The site on this target, the protein component of ribonuclease P from Actinomycetes, poses a problem of mixed chemistry. Long, positively charged arginine and lysine side chains lie among nonpolar patches and a glycine-rich stretch, and a binder has to cover that surface while compensating any charge it takes out of water. The binder here is a 116-residue nanobody.

Target sequence: MLSPRNRMRSSADFTETVRGGARGGGGTLMVHLNVGLTGESPLVGFVVSKAVGNSVVRHRVQRQLRHLMRERVNHVPAGARVVVRALPSAAGTPSERLGRDLDTALSVATRKVRR

Starting binder: EVKLVESGGGLVQPGGSLRLSCAASGSSISDYEVGWYRQTPGKQRDLVADIDADGDTFYGDSVKGRFTISRDNTKNTVYLQMNSLKPEDTAVYYCYGFRYGESDYWGQGTQVTVSS

Predicted starting complex, target first:
């Protein structure tokens, strides 16, 4: 599971990242990525709305994404703020496919923010 | 609260074009990600295209190069220009709006049918 120190908790952080960050899409999900202060740990938040499914489906998707981001958090830009938003098609998608889509989305968003 | 109403769907021959409109009311959509999903019976809604508040666009792989999304904030409206239509583009097209902290907004859908 994603370490507590890397969990985005503030509504303000979510809003700033989604509104002001760079977007990258991967088919089943959208990544919003913004830069933070040098030396800060990256923060990761998840958005899984009712469009994805009922509460059982949403909790499963959120757990899958937390696991996938645990493996990736140290490879995002230093101090990044990252929001991973599940799209409706994430429901029922195997973790392997979600992981490939996540890598695509992170790559696109990172390229945009580094320019 | 935002209400979304789609228009412009219909029957068209393969290779043809349609322009979908999504009129928003209740509040300005200028700070929203807005766009289009499509759905065929028995499948999940697939993202077709969207455009964020800064004008950044995203397109699904199957429509890239054929469809163009745009927004006109002064008319509170989002457009989808669909060119080179194929039978596999047949679906119900839903307008949607997203802003963090709010429930997702969906229109009621408009049917697009591409058939000879």
């Amino acid at each position: 599971m994603l370490s507590p120190r890397n969990r985005m908790r503030s509504s303000a952080d979510f809003t700033e990242t989604v509104r002001g960050g760079a977007r990258g899409g991967g088919g089943t999900l959208m990544v919003h990525l913004n830069v933070g202060l040098t030396g800060e740990s990256p923060l990761v938040g998840f958005v899984v709305s009712k469009a994805v499914g009922n509460s059982v489906v949403r909790h499963r998707v959120q757990r899958q994404l937390r696991h996938l981001m645990r493996e990736r958090v140290n490879h995002v830009p230093a101090g990044a703020r990252v929001v991973v938003r599940a799209l409706p098609s994430a429901a029922g998608t195997p973790s392997e496919r979600l992981g490939r889509d996540l890598d695509t989305a992170l790559s696109v968003a990172t390229r945009k923010v580094r320019r | 609260e935002v209400k979304l109403v789609e228009s412009g769907g219909g029957l068209v021959q393969p290779g043809g074009s349609l322009r979908l409109s999504c009129a928003a009311s209740g509040s300005s959509i200028s700070d929203y990600e807005v766009g289009w999903y499509r759905q065929t019976p028995g499948k999940q809604r697939d993202l077709v295209a969207d455009i964020d508040a800064d004008g950044d666009t995203f397109y699904g792989d199957s429509v890239k190069g054929r469809f163009t999304i745009s927004r006109d904030n002064t008319k509170n409206t989002v457009y989808l220009q669909m060119n080179s239509l194929k039978p596999e583009d047949t679906a119900v097209y839903y307008c949607y709006g997203f802003r963090y902290g709010e429930s997702d907004y969906w229109g009621q859908g408009t049917q697009v049918t591409v058939s000879s």

All structures and binding changes below are computational predictions, not experimental observations. Residues are numbered sequentially along each chain, not by an antibody scheme. Each round modifies the parent, the best design so far.

## Round 1

With D50H, D54E and F98Y in the binder, predicted affinity falls sharply. In the parent, Asp50 and Asp54 of CDR2 form salt bridges with target Arg23 and Arg19 respectively, and Phe98 of CDR3 rests against target Val18 and Arg85. The variant cannot be placed reliably, so its contacts are unknown and no single substitution takes the blame.

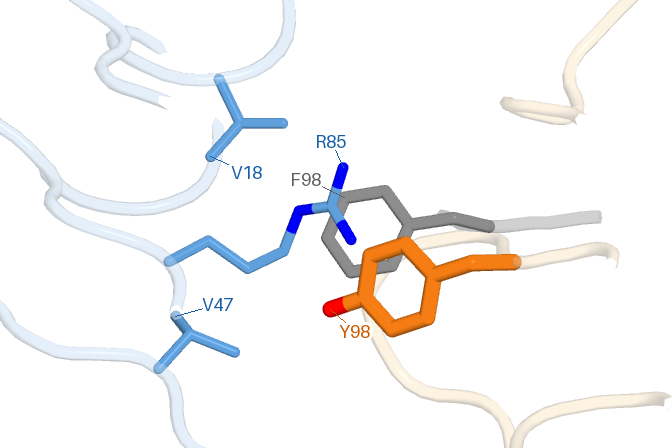
F98Y near target Val18, Val47 and Arg85, with the old side chain gray, the new one orange and target residues blue. Dashes in these pictures mark polar contacts in a single prediction; only those that persist from model to model count as bonds in the text.

## Round 2

D54Y alone greatly reduces predicted target engagement. The salt bridge to target Arg19 gives way to a glancing tyrosine contact, and binder Arg99 now lies near that arginine. Trading an attraction for a repulsion plausibly explains the loss in this parent.

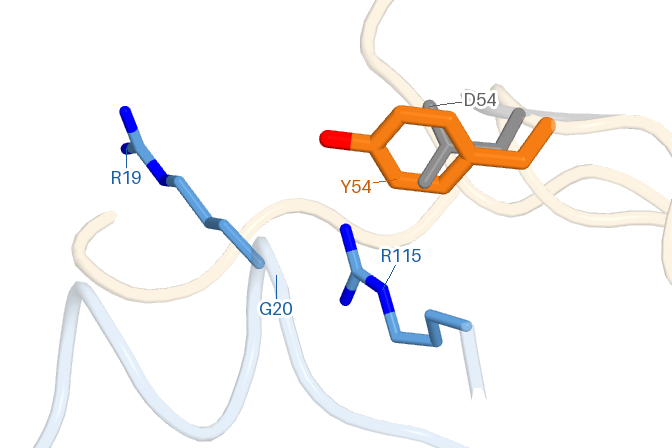
D54Y beside target Arg19, Gly20 and Arg115.

## Round 3

For F98W, modelled binding stays about where it was. Tryptophan meets target Val18 and Arg85 just as phenylalanine does, so the larger ring seems to fit without finding new partners. It is not kept.

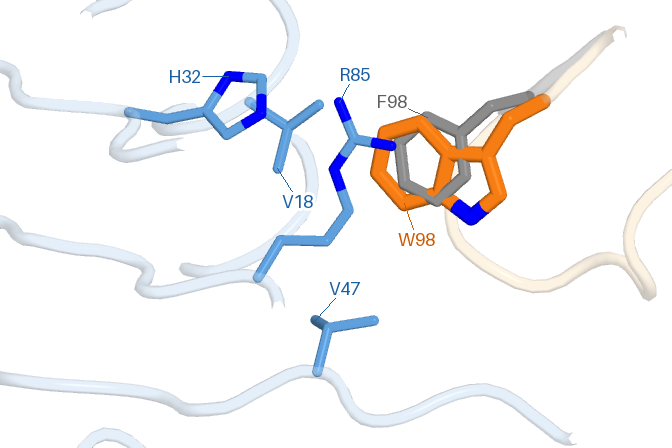
F98W with target Val18, His32, Val47 and Arg85.

## Round 4

The variant carrying D31E, A53P and Y100F is predicted to bind about as well as the parent. In CDR1, position 31 loses its salt bridge to target Arg19, and in CDR2, position 53 loses a faint contact with the same residue. Tyr100 of CDR3 lies against target Phe14, Thr15, Val18 and Val47, and phenylalanine keeps all but Thr15. Neither that bridge nor the hydroxyl appears essential.

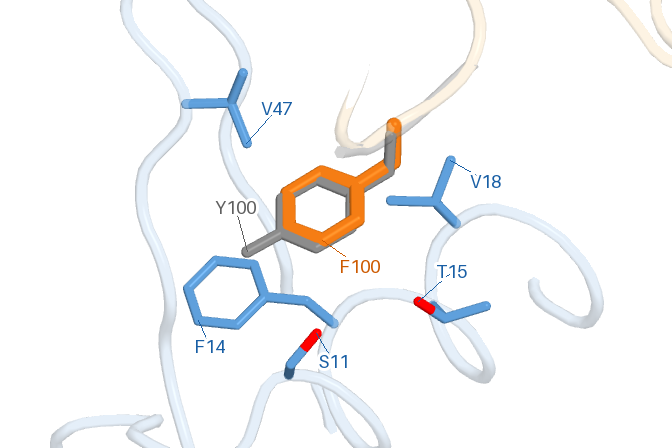
Y100F among target Phe14, Thr15, Val18 and Val47.

## Round 5

When Y100L goes into the binder, predicted affinity falls. Leucine retains target Phe14, Thr15 and Val18 but does not reach Val47. Its branched shape may suit this patch less well than a flat ring.

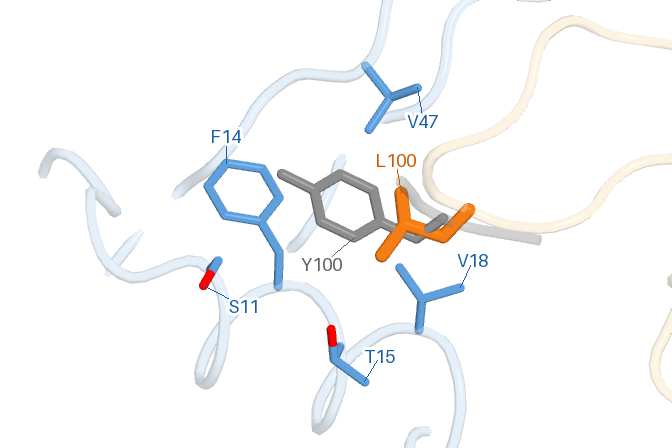
Y100L facing target Phe14, Thr15, Val18 and Val47.

## Round 6

The computed effect of D56Y is a large drop in engagement. Asp56 of CDR2 hydrogen-bonds with target Arg23 through a backbone contact and pairs its charge with both Arg23 and target Lys112. The variant has no dependable bound arrangement, probably because a bulky neutral ring cannot replace a carboxylate between these cations.

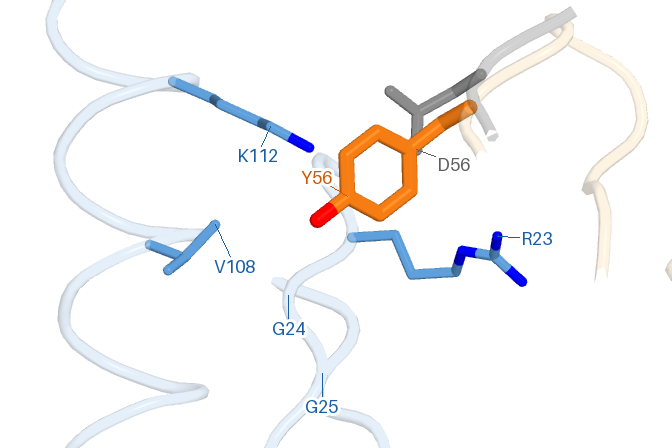
D56Y near target Arg23, Gly24, Gly25 and Lys112.

## Round 7

As for A53D, F58Y and Y100W together, predicted binding gets worse. Binder position 53 stops brushing target Arg19. Tyr58 in CDR2 keeps the parent's contacts with target Gly25 and Met30 and adds a hydrogen bond to the Gly27 backbone, while binder Trp100 keeps its patch and adds one to target Thr15. These contacts do not explain the loss, but they show that extra hydrogen bonds need not bring a gain.

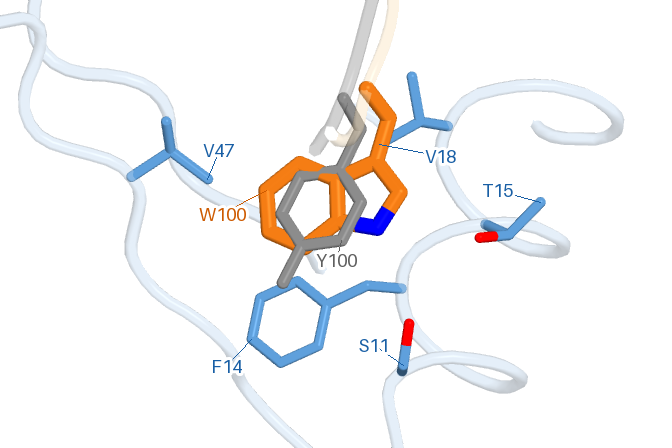
Y100W against target Phe14, Thr15, Val18 and Val47.

## Round 8

With I51Q, Y96N and Y100S, the design is a far weaker predicted binder. In the parent, Ile51 (CDR2) and Tyr96 (CDR3) only graze target Arg23 and Arg85 respectively, while Tyr100 covers its largely nonpolar patch. No trustworthy complex emerges for the variant. Lost packing, at the interface or within the nanobody, could be responsible.

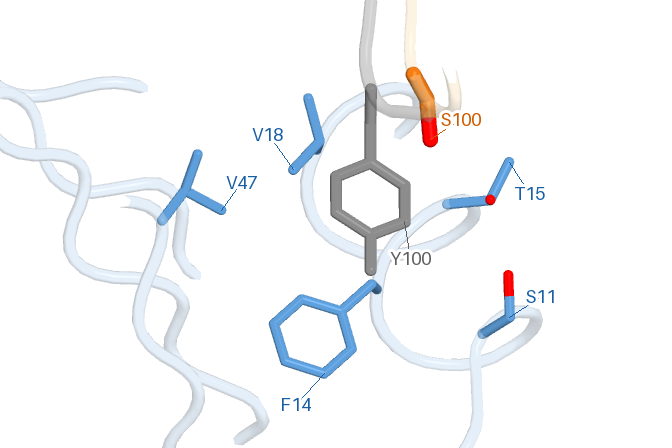
Y100S, overlaid on the parent's pose, near target Phe14, Thr15, Val18 and Val47.

## Round 9

On introducing A53S, F58K and F98W, predicted affinity roughly holds. Binder position 53 still skims target Arg19, and Trp98 keeps target Val18 and Arg85. Binder Lys58 retains target Met30 and exchanges Gly25 for Arg23 and Gly24, but brings its charge near target Lys112. New packing and repulsion may offset each other.

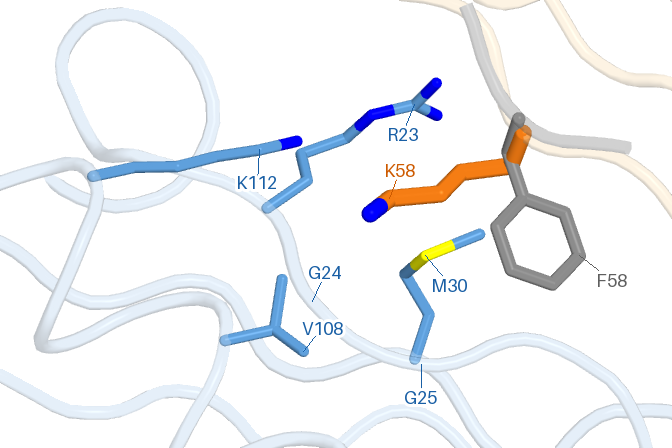
F58K with target Arg23, Gly24, Met30 and Lys112.

## Round 10

Y100Q leaves computed engagement comparable to the parent's. Glutamine contacts target Phe14, Thr15 and Val18 and gives up Val47, as leucine does. Losing Val47 therefore cannot by itself explain round 5, and the contacts do not reveal why glutamine fares better.

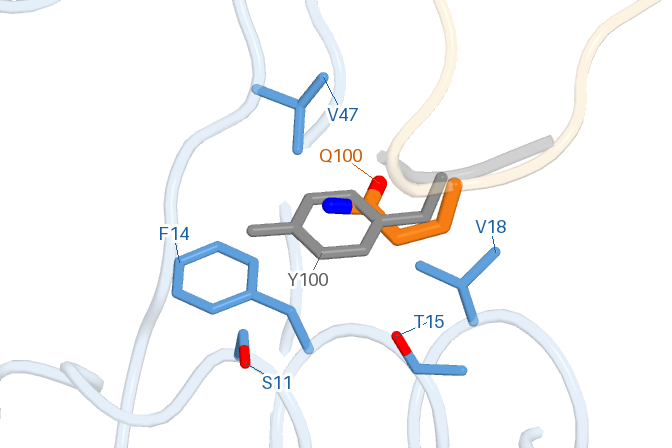
Y100Q beside target Ser11, Phe14, Thr15, Val18 and Val47.

## Round 11

In the case of D56Y, F98N and Y100M, modelled binding gets much worse. The substitutions remove the carboxylate serving target Arg23 and Lys112 and the rings around target Val18, and the variant's position on the target is uncertain. Round 6 suggests that D56Y would suffice for the loss.

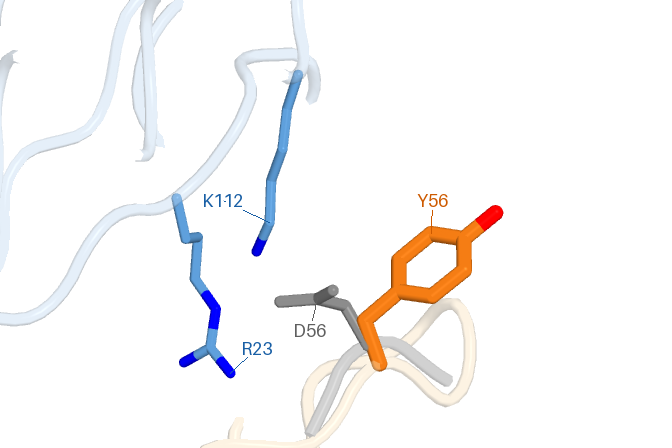
D56Y, superimposed on the parent's pose, with target Arg23 and Lys112.

## Round 12

The combination of E33D, I51M and T57Y is expected to be a much weaker binder. Glu33 of CDR1 bridges target Arg23 and Arg85 in the parent, whereas Ile51 and Thr57 of CDR2 hardly reach Arg23. The shorter aspartate may fail to span the arginines, but with no reliable structure and simultaneous substitutions, that is conjecture. The starting design is still the parent.

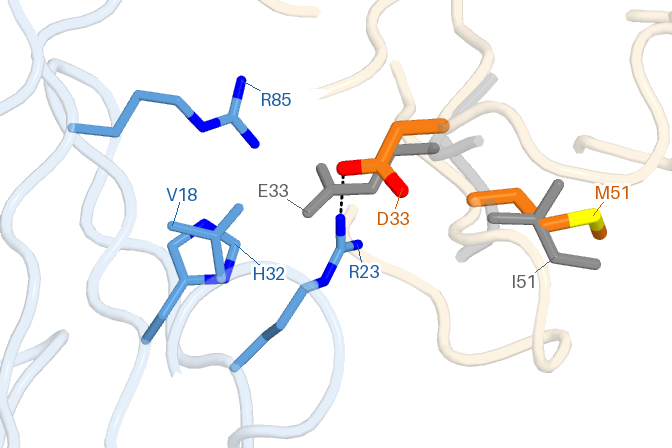
E33D and I51M near target Val18, Arg23, His32 and Arg85.

## Round 13

With D50Y in the binder, predicted affinity rises. Position 50 gives up its salt bridge to target Arg23 and lays a ring against target Met30 and Leu87, and the nanobody shifts. Binder Glu33 and Asp52 lose their bridges to Arg23 while Asp54 gains one, and framework Leu47 and CDR2 Phe58 reach target Gly27. The added nonpolar burial seems to outweigh the lost charge pairs. This variant becomes the parent.

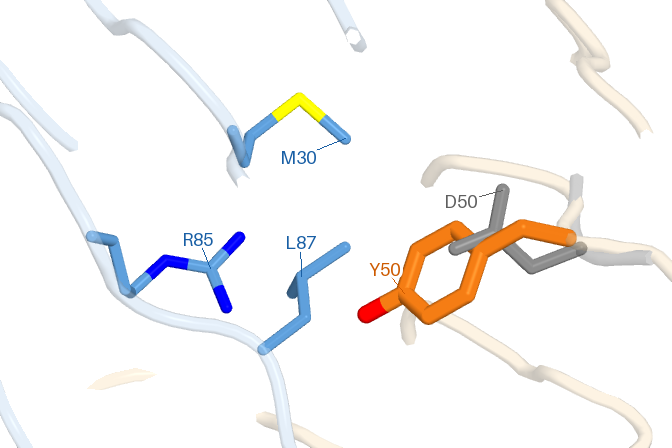
D50Y, with the previous binder overlaid on the new pose, near target Met30, Arg85 and Leu87.

## Round 14

Y96T strongly reduces modelled engagement relative to the new parent. There, binder Tyr96 sits against target Pro88, a favorable pairing of aromatic ring and proline. The threonine variant yields no credible placement, perhaps because the small side chain neither covers the proline nor supports CDR3.

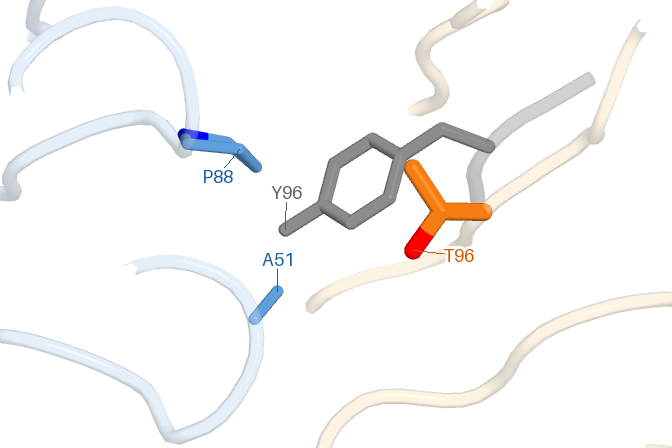
Y96T next to target Ala51 and Pro88.

## Round 15

For F58I, predicted binding gets worse. Binder Phe58 spans target Gly25, Gly27, Met30 and Leu87, whereas isoleucine keeps only Gly25. In this pose the smaller side chain apparently lacks the reach.

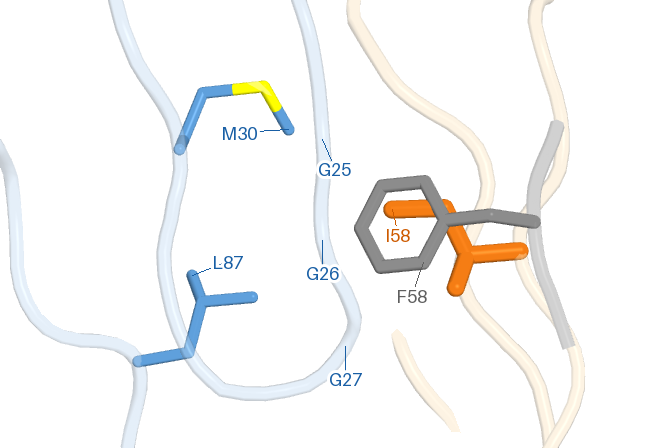
F58I facing target Gly25, Gly27, Met30 and Leu87.

## Round 16

The variant with Y50D, D54Y and F98W is computed to be a far weaker binder than the parent. Binder Asp50 trades target Met30 and Leu87 for its original Arg23 bridge, while Tyr54 loses Arg23 and only grazes target Arg19. Binder Trp98 touches target Val18 as well as Arg85.

The pose moves, returning binder Glu33 to target Arg23 and framework Gln44 to target Ser89. Binder Leu47 and Phe58 leave target Gly27, and Phe58 also leaves target Leu87. The loss is consistent with round 2, whose variant differs only by lacking F98W. The D50Y design remains the parent.

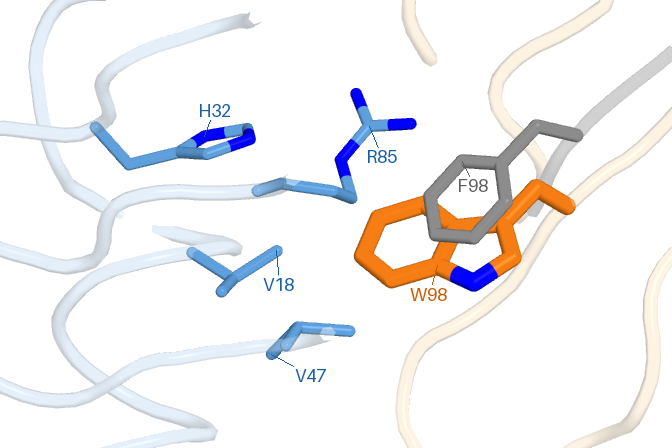
F98W among target Val18, His32, Val47 and Arg85.

## Round 17

When Y50D, D54Y and F58I go in together, predicted affinity rises. Binder Asp50 regains its bridge to target Arg23, leaving Leu87 but still touching Met30, and binder Tyr54 again exchanges Arg23 for a marginal contact with target Arg19. Binder Ile58 gives up target Gly27 and Leu87 and lies along Arg23, Gly24, Gly25 and Met30.

As the pose shifts, binder Glu33 recovers its Arg23 bridge, and framework Gln44 and Arg45 meet target Ser89 and Pro88 respectively. Binder Leu47, Tyr96 and Asp104 lose their respective packing against target Gly27, Pro88 and Ala51.

This variant is kept. It differs from that of round 2 only by F58I, so isoleucine makes the difference in this background, despite its cost in round 15. It probably fits the target strand better in the pose adopted with Asp50.

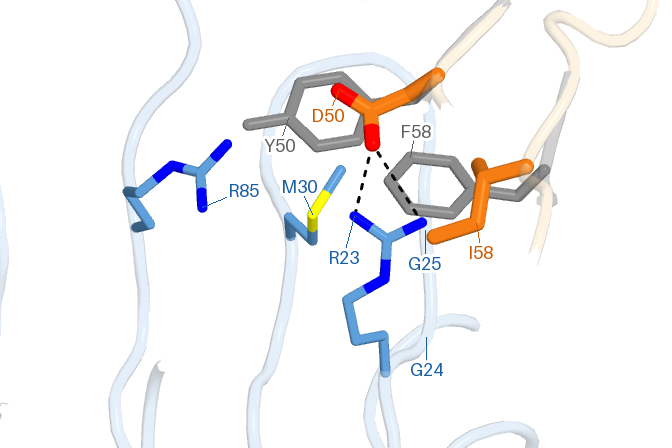
F58I and Y50D, with the previous binder overlaid on the new pose, near target Arg23, Gly24, Gly25 and Met30.

## What the target wants

The best design comes from round 17. It differs from the start by D54Y and F58I and is predicted to bind far better, with a confidently modelled interface.

Final binder: EVKLVESGGGLVQPGGSLRLSCAASGSSISDYEVGWYRQTPGKQRDLVADIDAYGDTIYGDSVKGRFTISRDNTKNTVYLQMNSLKPEDTAVYYCYGFRYGESDYWGQGTQVTVSS

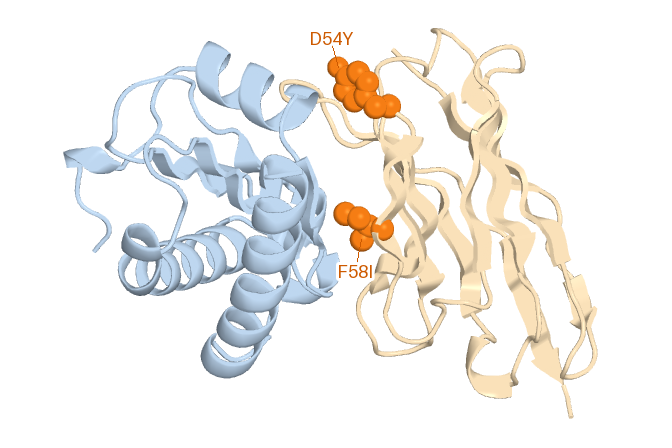
The final complex, with the target pale blue, the binder pale orange and the D54Y and F58I side chains as orange spheres.

The predictions favor an acidic cluster around target Arg23, made of binder Glu33, Asp50, Asp52 and Asp56. Glu33 also reaches target Arg85, and Asp56 reaches target Lys112. Beside this cluster they favor a nonpolar residue at binder position 58 matched to the pose: isoleucine with Asp50 and Tyr54, but phenylalanine with Tyr50. Tyr54 itself has no demonstrated benefit.

In CDR3, the predictions accept phenylalanine or tryptophan at 98, against target Val18 and Arg85. They prefer tyrosine or glutamine to leucine at 100, against the target's Phe14 helix. Binder Asp104 hydrogen-bonds to target Ser49 and Ala51, and framework Tyr37, Gln44, Arg45, Leu47 and Trp106 together cover target Ala51 and Leu87 to Ser89.

The predictions disfavor tyrosine at binder position 56, threonine in place of Tyr96, and D54Y while Phe58 remains. Positions 50, 54 and 58 are best judged together, since substitutions that lower predicted affinity separately can raise it in combination.